# Nanobody substitutions at an acylphosphatase interface

The target is an acylphosphatase from Spirochaetota.

Target sequence: MLAKSYIVTGRVQGVGFRWFVLGRARSLDITGWVRNLPDGSVEVRAEGSEAALESLESLLEKGPAGSMVRDVQSRPSSASERYHDFDITY

Starting nanobody, numbered sequentially along the chain: QVQLVESGGGSVQAGGSLRLSCAASGYTSGITEVGWFRQAPGKEREGVAALAFGGSFIYYADSVKGRFTVSLDNAKNTVYLQMNSLKPEDTALYYCAAEVLVYRNPYSSVSVLYWGQGTQVTVSA

Here is the predicted structure of the unmutated complex.
């Protein structure tokens, strides 16, 4: 199991991006959270199998209809508590 | 600055239908997303359905897909949740929440979340 954080930039707030991520993460058995950041980006914290995270990364690069993803920046996540589900945080 | 009023809750037998309304007032031009949430006794609040104004995206939780439909009436600033084929496990207090994106300047924004007070849905076996 791997843990990663992502920063997604572009036209990604106000377009359903966090709900898109929620649905896809749950179907991939990924745990963690997603939130909007004050600079207009979306932050995702994800824990799952390597294959699940690769799938999530592809989905983040595309986004839902009506979004325009400019960049997806990934980095290792800090050691923290394991999550048991995936939620939108605010 | 935004007020949300839910209505349409009530009691119904399993298999029945209800339509919830979430009427928005105040600074409604800034609303970017509206979501429906529910909380049953002893459980955590969960997102049920959501509609994004900026991108035509609609979300449904797996537990309600095919049974619930979210829609928007722009003229009335009202979001509806049509709930069909109701089951006892749909019993919960249902809330709507609206996200308003507020720009501090052209390059900086914040999300502000407004909640309604909720409407009770009770489904009897």
């Amino acid at each position: 199991m791997l843990a990663k954080s992502y920063i997604v930039t572009g036209r990604v707030q106000g377009v359903g991006f966090r709900w898109f991520v929620l649905g896809r993460a749950r179907s991939l058995d990924i745990t963690g959270w997603v939130r909007n950041l004050p600079d207009g980006s979306v932050e995702v914290r994800a824990e799952g199998s390597e294959a699940a995270l690769e799938s999530l990364e592809s989905l983040l690069e595309k986004g839902p209809a009506g979004s325009m993803v400019r960049d997806v920046q990934s980095r290792p996540s800090s050691a923290s508590e394991r999550y048991h589900d995936f939620d939108i945080t605010y | 600055q935004v007020q949300l009023v839910e209505s349409g809750g009530g009691s119904v037998q399993a298999g029945g239908s209800l339509r919830l309304s979430c009427a928005a007032s105040g600074y409604t031009s800034g609303i970017t997303e509206v979501g429906w949430f529910r909380q049953a006794p002893g459980k955590e609040r969960e997102g049920v359905a959501a509609l994004a104004f900026g991108g035509s995206f609609i979300y449904y939780a797996d537990s309600v897909k095919g049974r619930f439909t979210v829609s928007l009436d722009n003229a009335k600033n009202t979001v509806y949740l049509q709930m069909n084929s109701l089951k006892p496990e749909d019993t919960a207090l249902y809330y709507c929440a609206a996200e308003v994106l507020v720009y501090r300047n052209p390059y900086s924004s914040v999300s502000v979340l407004y909640w309604g007070q909720g409407t009770q849905v009770t489904v009897s076996a």

All structures and effects on binding are computed from modelled complexes rather than measured.

## CDR contacts around target Arg18 and Trp19

The mutant p.Ala52Lys/p.Glu99Tyr is predicted to bind worse than the starting design, the initial parent. In the parent, CDR2 Ala52 rests against target Val15, while CDR3 Glu99 forms a salt bridge with target Arg18 and a hydrogen bond with Asn36. The mutant cannot be placed reliably, possibly because of lysine's bulk or the lost acid.

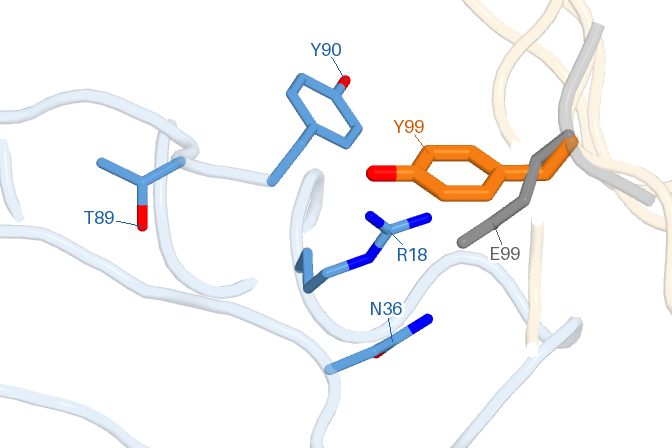
Substitution p.Glu99Tyr, overlaid on the parent's pose near target Arg18 and Asn36, with the old side chain gray, the new one orange and target residues blue. Only one of the repeated predictions is pictured each time, with dashes for its possible hydrogen bonds; the discussion ignores those that don't recur across predictions.

With p.Phe57Ile/p.Ser111Leu, predicted affinity is lower. CDR2 Phe57 covers target Gly16, Trp19, Phe20 and Pro64, and CDR3 Ser111 hydrogen-bonds to target Asn36. The substitutions remove an aromatic face and a hydroxyl, and the mutant's placement is uncertain.

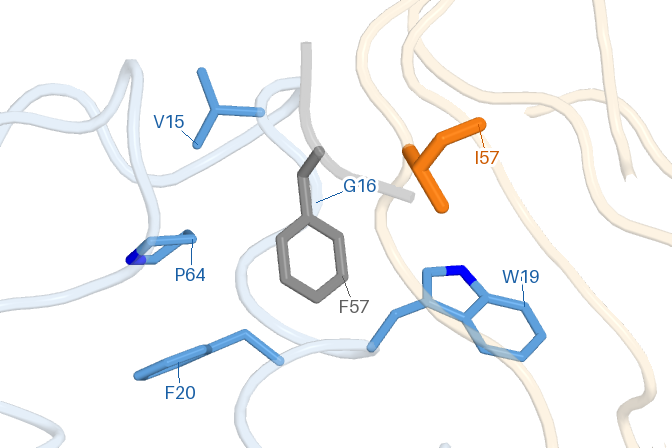
Substitution p.Phe57Ile, overlaid on the parent's pose near target Trp19 and Phe20.

The pair p.Thr32Asp/p.Tyr59Val is expected to reduce affinity. CDR1 Thr32 only grazes target Gly14, whereas CDR2 Tyr59 lies against target Trp19 and Leu22. Valine may be too short for this helical surface, but no dependable pose shows it.

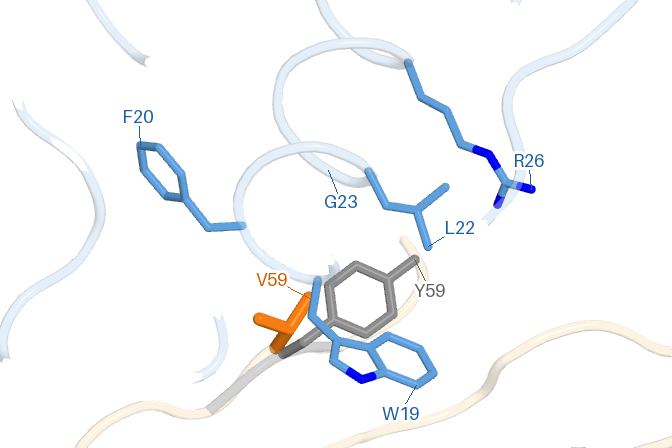
Substitution p.Tyr59Val, overlaid on the parent's pose near target Trp19 and Leu22.

The mutant p.Glu33Asn/p.Ser109Trp is inferior by the score. CDR1 Glu33 pairs with target Arg18 and hydrogen-bonds to Trp19 and the Gly16 backbone. CDR3 Ser109 makes a backbone hydrogen bond with target Pro38. Asparagine lacks the charge and tryptophan adds bulk, and the binding mode is left unresolved.

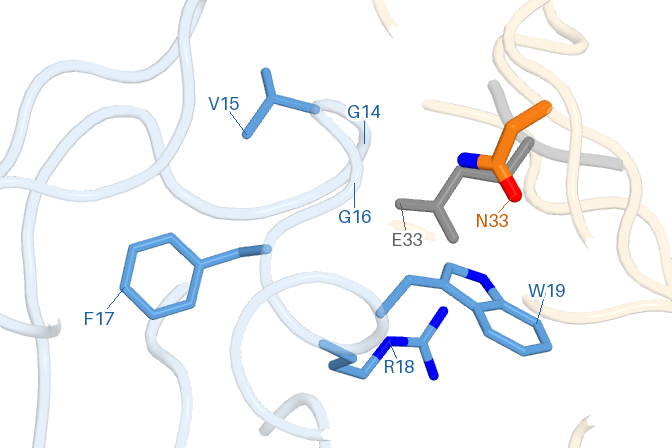
Substitution p.Glu33Asn near target Gly16, Arg18 and Trp19.

Combining p.Glu33Tyr and p.Glu99Trp lowers predicted affinity. Both binder acids that pair with target Arg18 become neutral aromatics, and no credible pose emerges. The result is consistent with this arginine favoring carboxylate partners.

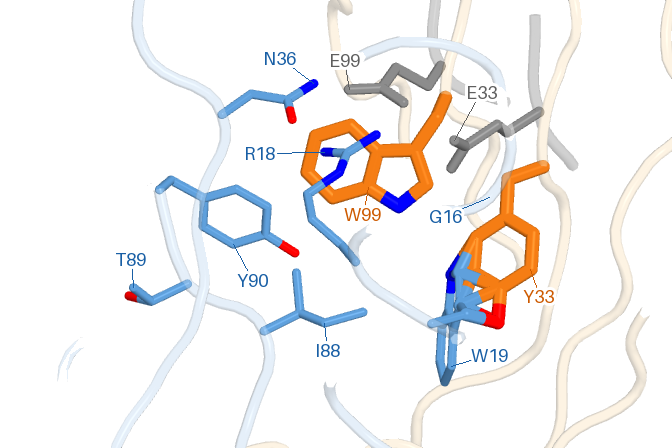
Substitutions p.Glu33Tyr and p.Glu99Trp near target Arg18, Trp19 and Asn36.

## CDR2 position 57 and the CDR3 loop

The mutant p.Phe57Trp/p.Tyr107Asp is predicted to bind far better and becomes the parent. Binder Trp57 keeps target Gly16 and Trp19 but loses Phe20 and Pro64. In CDR3, Tyr107 only brushed target Asp39, whereas Asp107 contacts target Met68 and hydrogen-bonds through its backbone to Arg11 and Arg70. The pose shifts, bringing framework Phe37 onto target Ile88, although binder Glu46 also approaches the like-charged target Asp85 and Asp87.

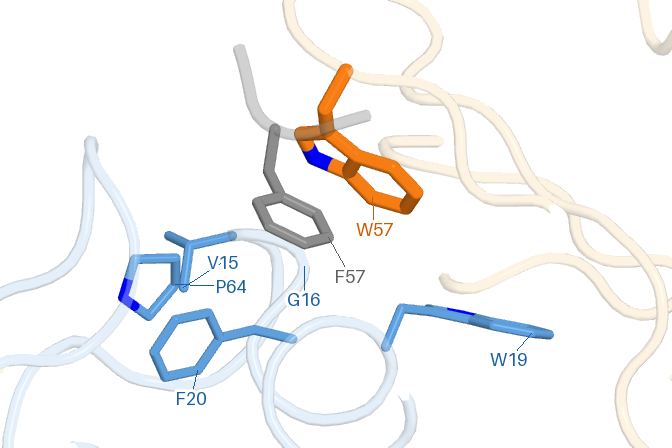
Substitution p.Phe57Trp near target Gly16, Trp19 and Phe20.

For p.Trp57Phe/p.Asn105Thr, predicted affinity is much lower. Binder Phe57 regains target Phe20 and Pro64, but CDR3 Thr105 loses the light contact of Asn105 with target Arg11. The pose moves again, and binder Phe37 leaves target Ile88.

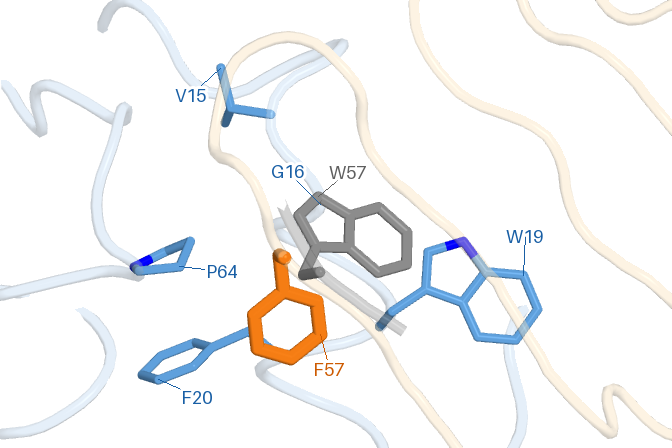
Substitution p.Trp57Phe near target Trp19, Phe20 and Pro64.

The pair p.Ser56Gly/p.Asp107Tyr is expected to reduce affinity sharply. Neither residue at CDR2 position 56 holds a steady target contact, while Tyr107 gives up the links to target Arg11, Met68 and Arg70. Since Trp57 is still present, Asp107 is the likelier source of the earlier gain, though glycine may also contribute to this loss.

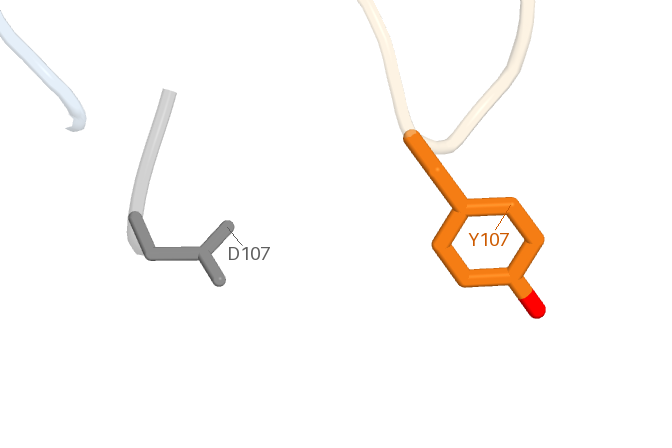
Substitution p.Asp107Tyr, with the parent overlaid on the mutant's pose and no target residue close enough to draw.

The mutant p.Asp107Phe/p.Ser108Arg is far inferior by the score. Its pose is unreliable. It removes the binder's acid near target Arg11 and Arg70, and adds a positive charge where Ser108 lightly touched both, so repulsion is a plausible cause.

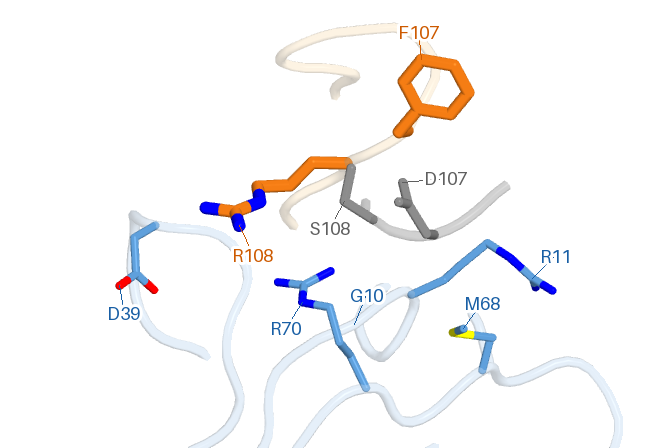
Substitutions p.Asp107Phe and p.Ser108Arg, overlaid on the parent's pose near target Arg11 and Arg70.

Predicted affinity falls steeply with p.Ser111Asn/p.Leu113Phe. In the parent, the Ser111 backbone hydrogen-bonds to target Gln13, and CDR3 Leu113 sits against target Tyr90. Both replacements are larger, but without a trustworthy pose the cause remains open.

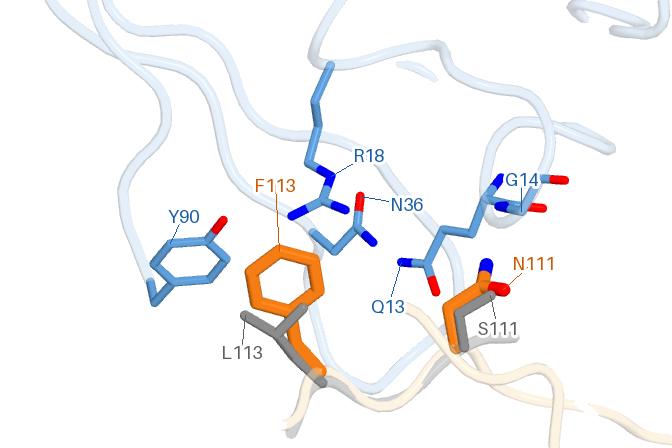
Substitutions p.Ser111Asn and p.Leu113Phe, overlaid on the parent's pose near target Gln13 and Tyr90.

The mutant p.Asn105Ser/p.Leu113Ile is predicted to bind worse. Binder Ile113 preserves the contact with target Tyr90, but Ser105 no longer reaches target Arg11. Binder Arg104, Pro106 and Ser109 lose hydrogen bonds to target Gly14, Arg11 and Val12, respectively, suggesting that Asn105 helps shape CDR3.

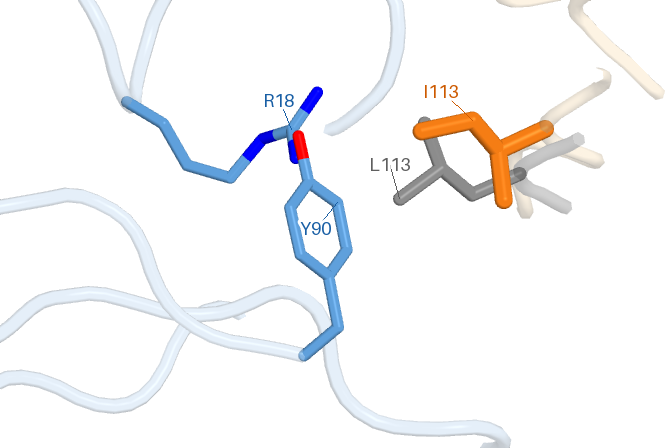
Substitution p.Leu113Ile near target Arg18 and Tyr90.

Together, p.Trp57Phe and p.Asn105Gly are expected to reduce affinity greatly. Binder Phe57 adds target Phe20 and Pro64 to the contacts of Trp57, while Gly105 has no lasting target contact. The pose shifts and binder Phe37 loses target Ile88, as in the mutant with Thr105.

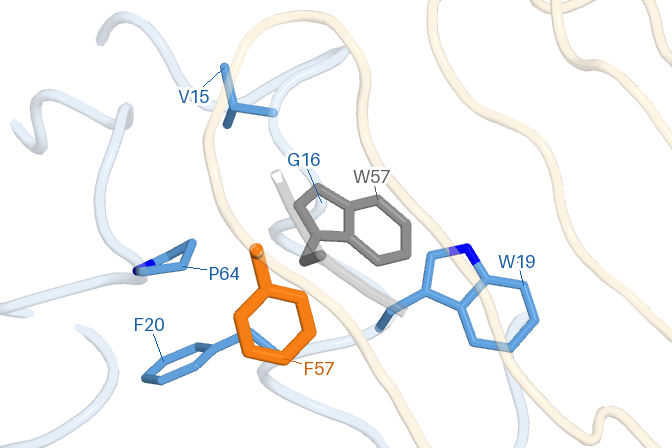
Substitution p.Trp57Phe near target Gly16, Trp19, Phe20 and Pro64.

The mutant p.Trp57Phe/p.Leu113Asp is predicted to bind far better and replaces the parent. Binder Phe57 lies against target Trp19 and Phe20. Asp113 keeps leucine's contact with target Tyr90 and adds a salt bridge to Arg18, and binder Glu46 is no longer close to target Asp87. The new charge pair probably drives the gain, although it is not tested alone. Phe57 is evidently compatible with a favorable interface, which casts suspicion on position 105 in the earlier reversions.

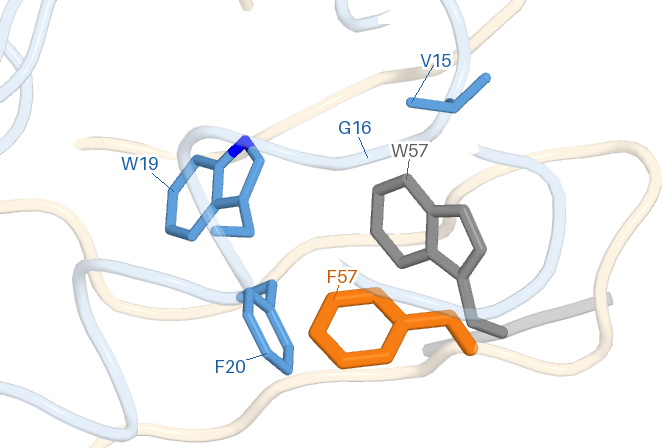
Substitution p.Trp57Phe near target Trp19 and Phe20.

## Contacts with the target helix and the Arg11 loop

With p.Ala50Val/p.Phe57Tyr, predicted affinity is much lower. CDR2 Val50 touches target Trp19 as alanine did, and Tyr57 trades target Phe20 for Gly16. Framework Phe37 and Gly47 lose their contacts with target Ile88 and Arg26, respectively. Extra bulk beside Trp19 may displace the binder, but the two substitutions cannot be separated.

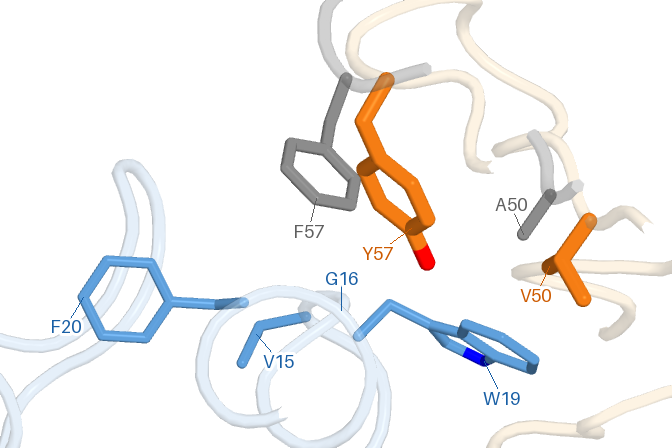
Substitutions p.Phe57Tyr and p.Ala50Val near target Trp19 and Phe20.

The mutant p.Asp107Ile/p.Asp113Tyr is markedly inferior by the score. Binder Ile107 loses the hydrogen bonds to target Arg11 and Arg70. Tyr113 contacts target Tyr90 and hydrogen-bonds to Arg18 and Asn36, but cannot form the salt bridge. Framework contacts with target Arg26, Asp87 and Ile88 also disappear. Neutral contacts apparently do not make up for the two acids.

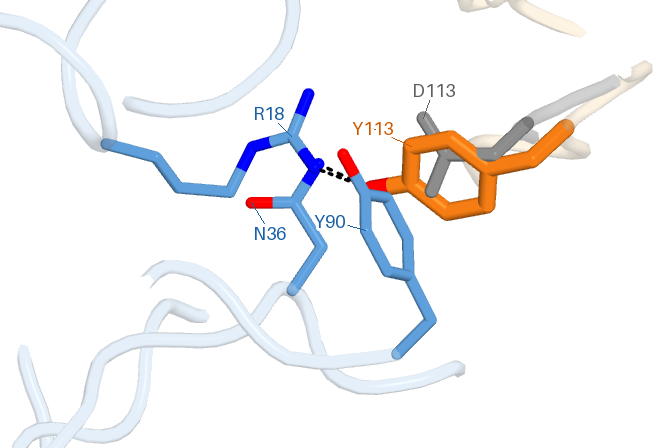
Substitution p.Asp113Tyr near target Arg18, Asn36 and Tyr90.

The pair p.Leu101Ile/p.Ser111Arg is predicted to bind much worse. CDR3 Ile101 loses leucine's marginal contact with target Gln13. Arg111 engages that glutamine but lacks serine's hydrogen bond to the target Gly14 backbone, and binder Gly47 and Tyr59 both release target Arg26. A long side chain may fit poorly against this loop.

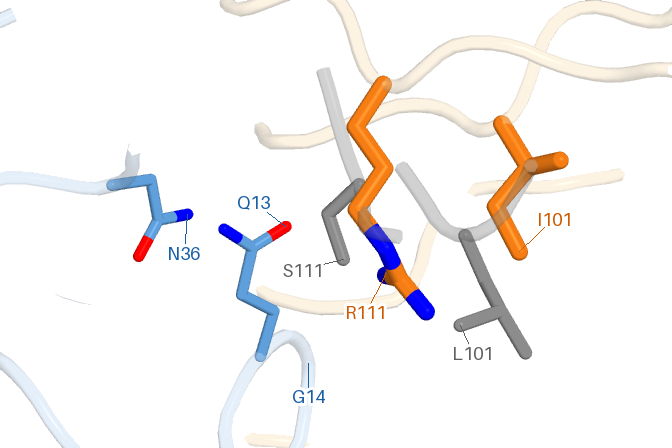
Substitutions p.Ser111Arg and p.Leu101Ile near target Gln13 and Gly14.

A large drop in predicted affinity follows p.Asn105Ser/p.Pro106Arg. In the parent, Asn105 grazes target Arg11 and the Pro106 backbone hydrogen-bonds to it. Neither replacement holds a target contact, and binder Arg104 also leaves Arg11. Losing proline may loosen CDR3, and the added positive charge probably suits this basic patch poorly.

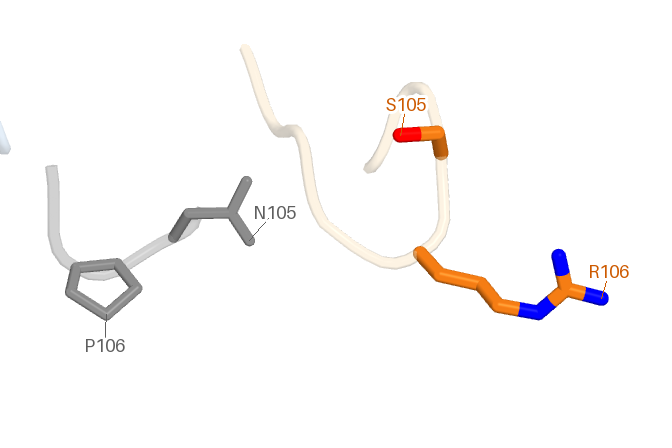
Substitutions p.Pro106Arg and p.Asn105Ser, with the parent overlaid on the mutant's pose and no target residue close enough to draw.

## What the target asks of a binder

The best design carries p.Tyr107Asp and p.Leu113Asp, with position 57 restored to phenylalanine. It is predicted to bind far better than the starting design, and its interface is modelled with confidence.

Final sequence: QVQLVESGGGSVQAGGSLRLSCAASGYTSGITEVGWFRQAPGKEREGVAALAFGGSFIYYADSVKGRFTVSLDNAKNTVYLQMNSLKPEDTALYYCAAEVLVYRNPDSSVSVDYWGQGTQVTVSA

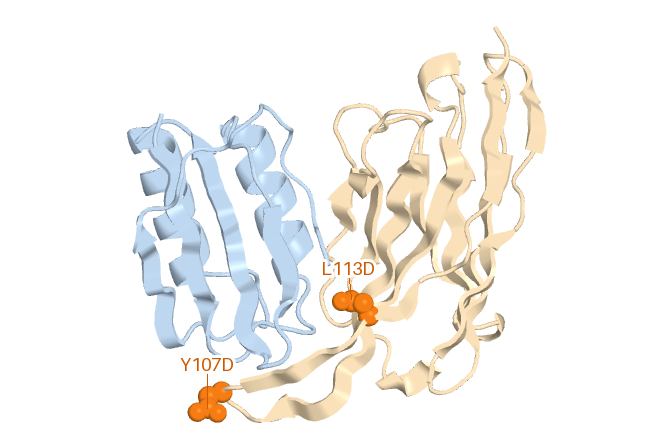
The final complex, with the target pale blue, the binder pale orange and side chains that differ from the start as orange spheres.

Because every mutant carries two substitutions, preferences at single positions are inferences. The predictions favor acids facing the target's arginines. Binder Glu33, Glu99 and Asp113 all pair with target Arg18. Binder Asp107 lies by target Arg11 and Arg70, and since its hydrogen bonds use the backbone, its side chain may act through longer-range attraction or loop shape.

Around target Trp19, the predictions favor aromatic Phe37, Phe57 and Tyr59 with a small Ala50. Binder Phe37 also reaches target Ile88 and Tyr90, and Tyr59 hydrogen-bonds to target Arg26. Along the target loop from Arg11 to Gly14, they favor keeping binder Asn105 and Pro106, with small hydrogen-bonding serines at 109 and 111.

The changes to avoid, on these predictions, are neutralizing the acids, replacing Asn105, enlarging Ser111, and adding arginine at binder position 106 or 108.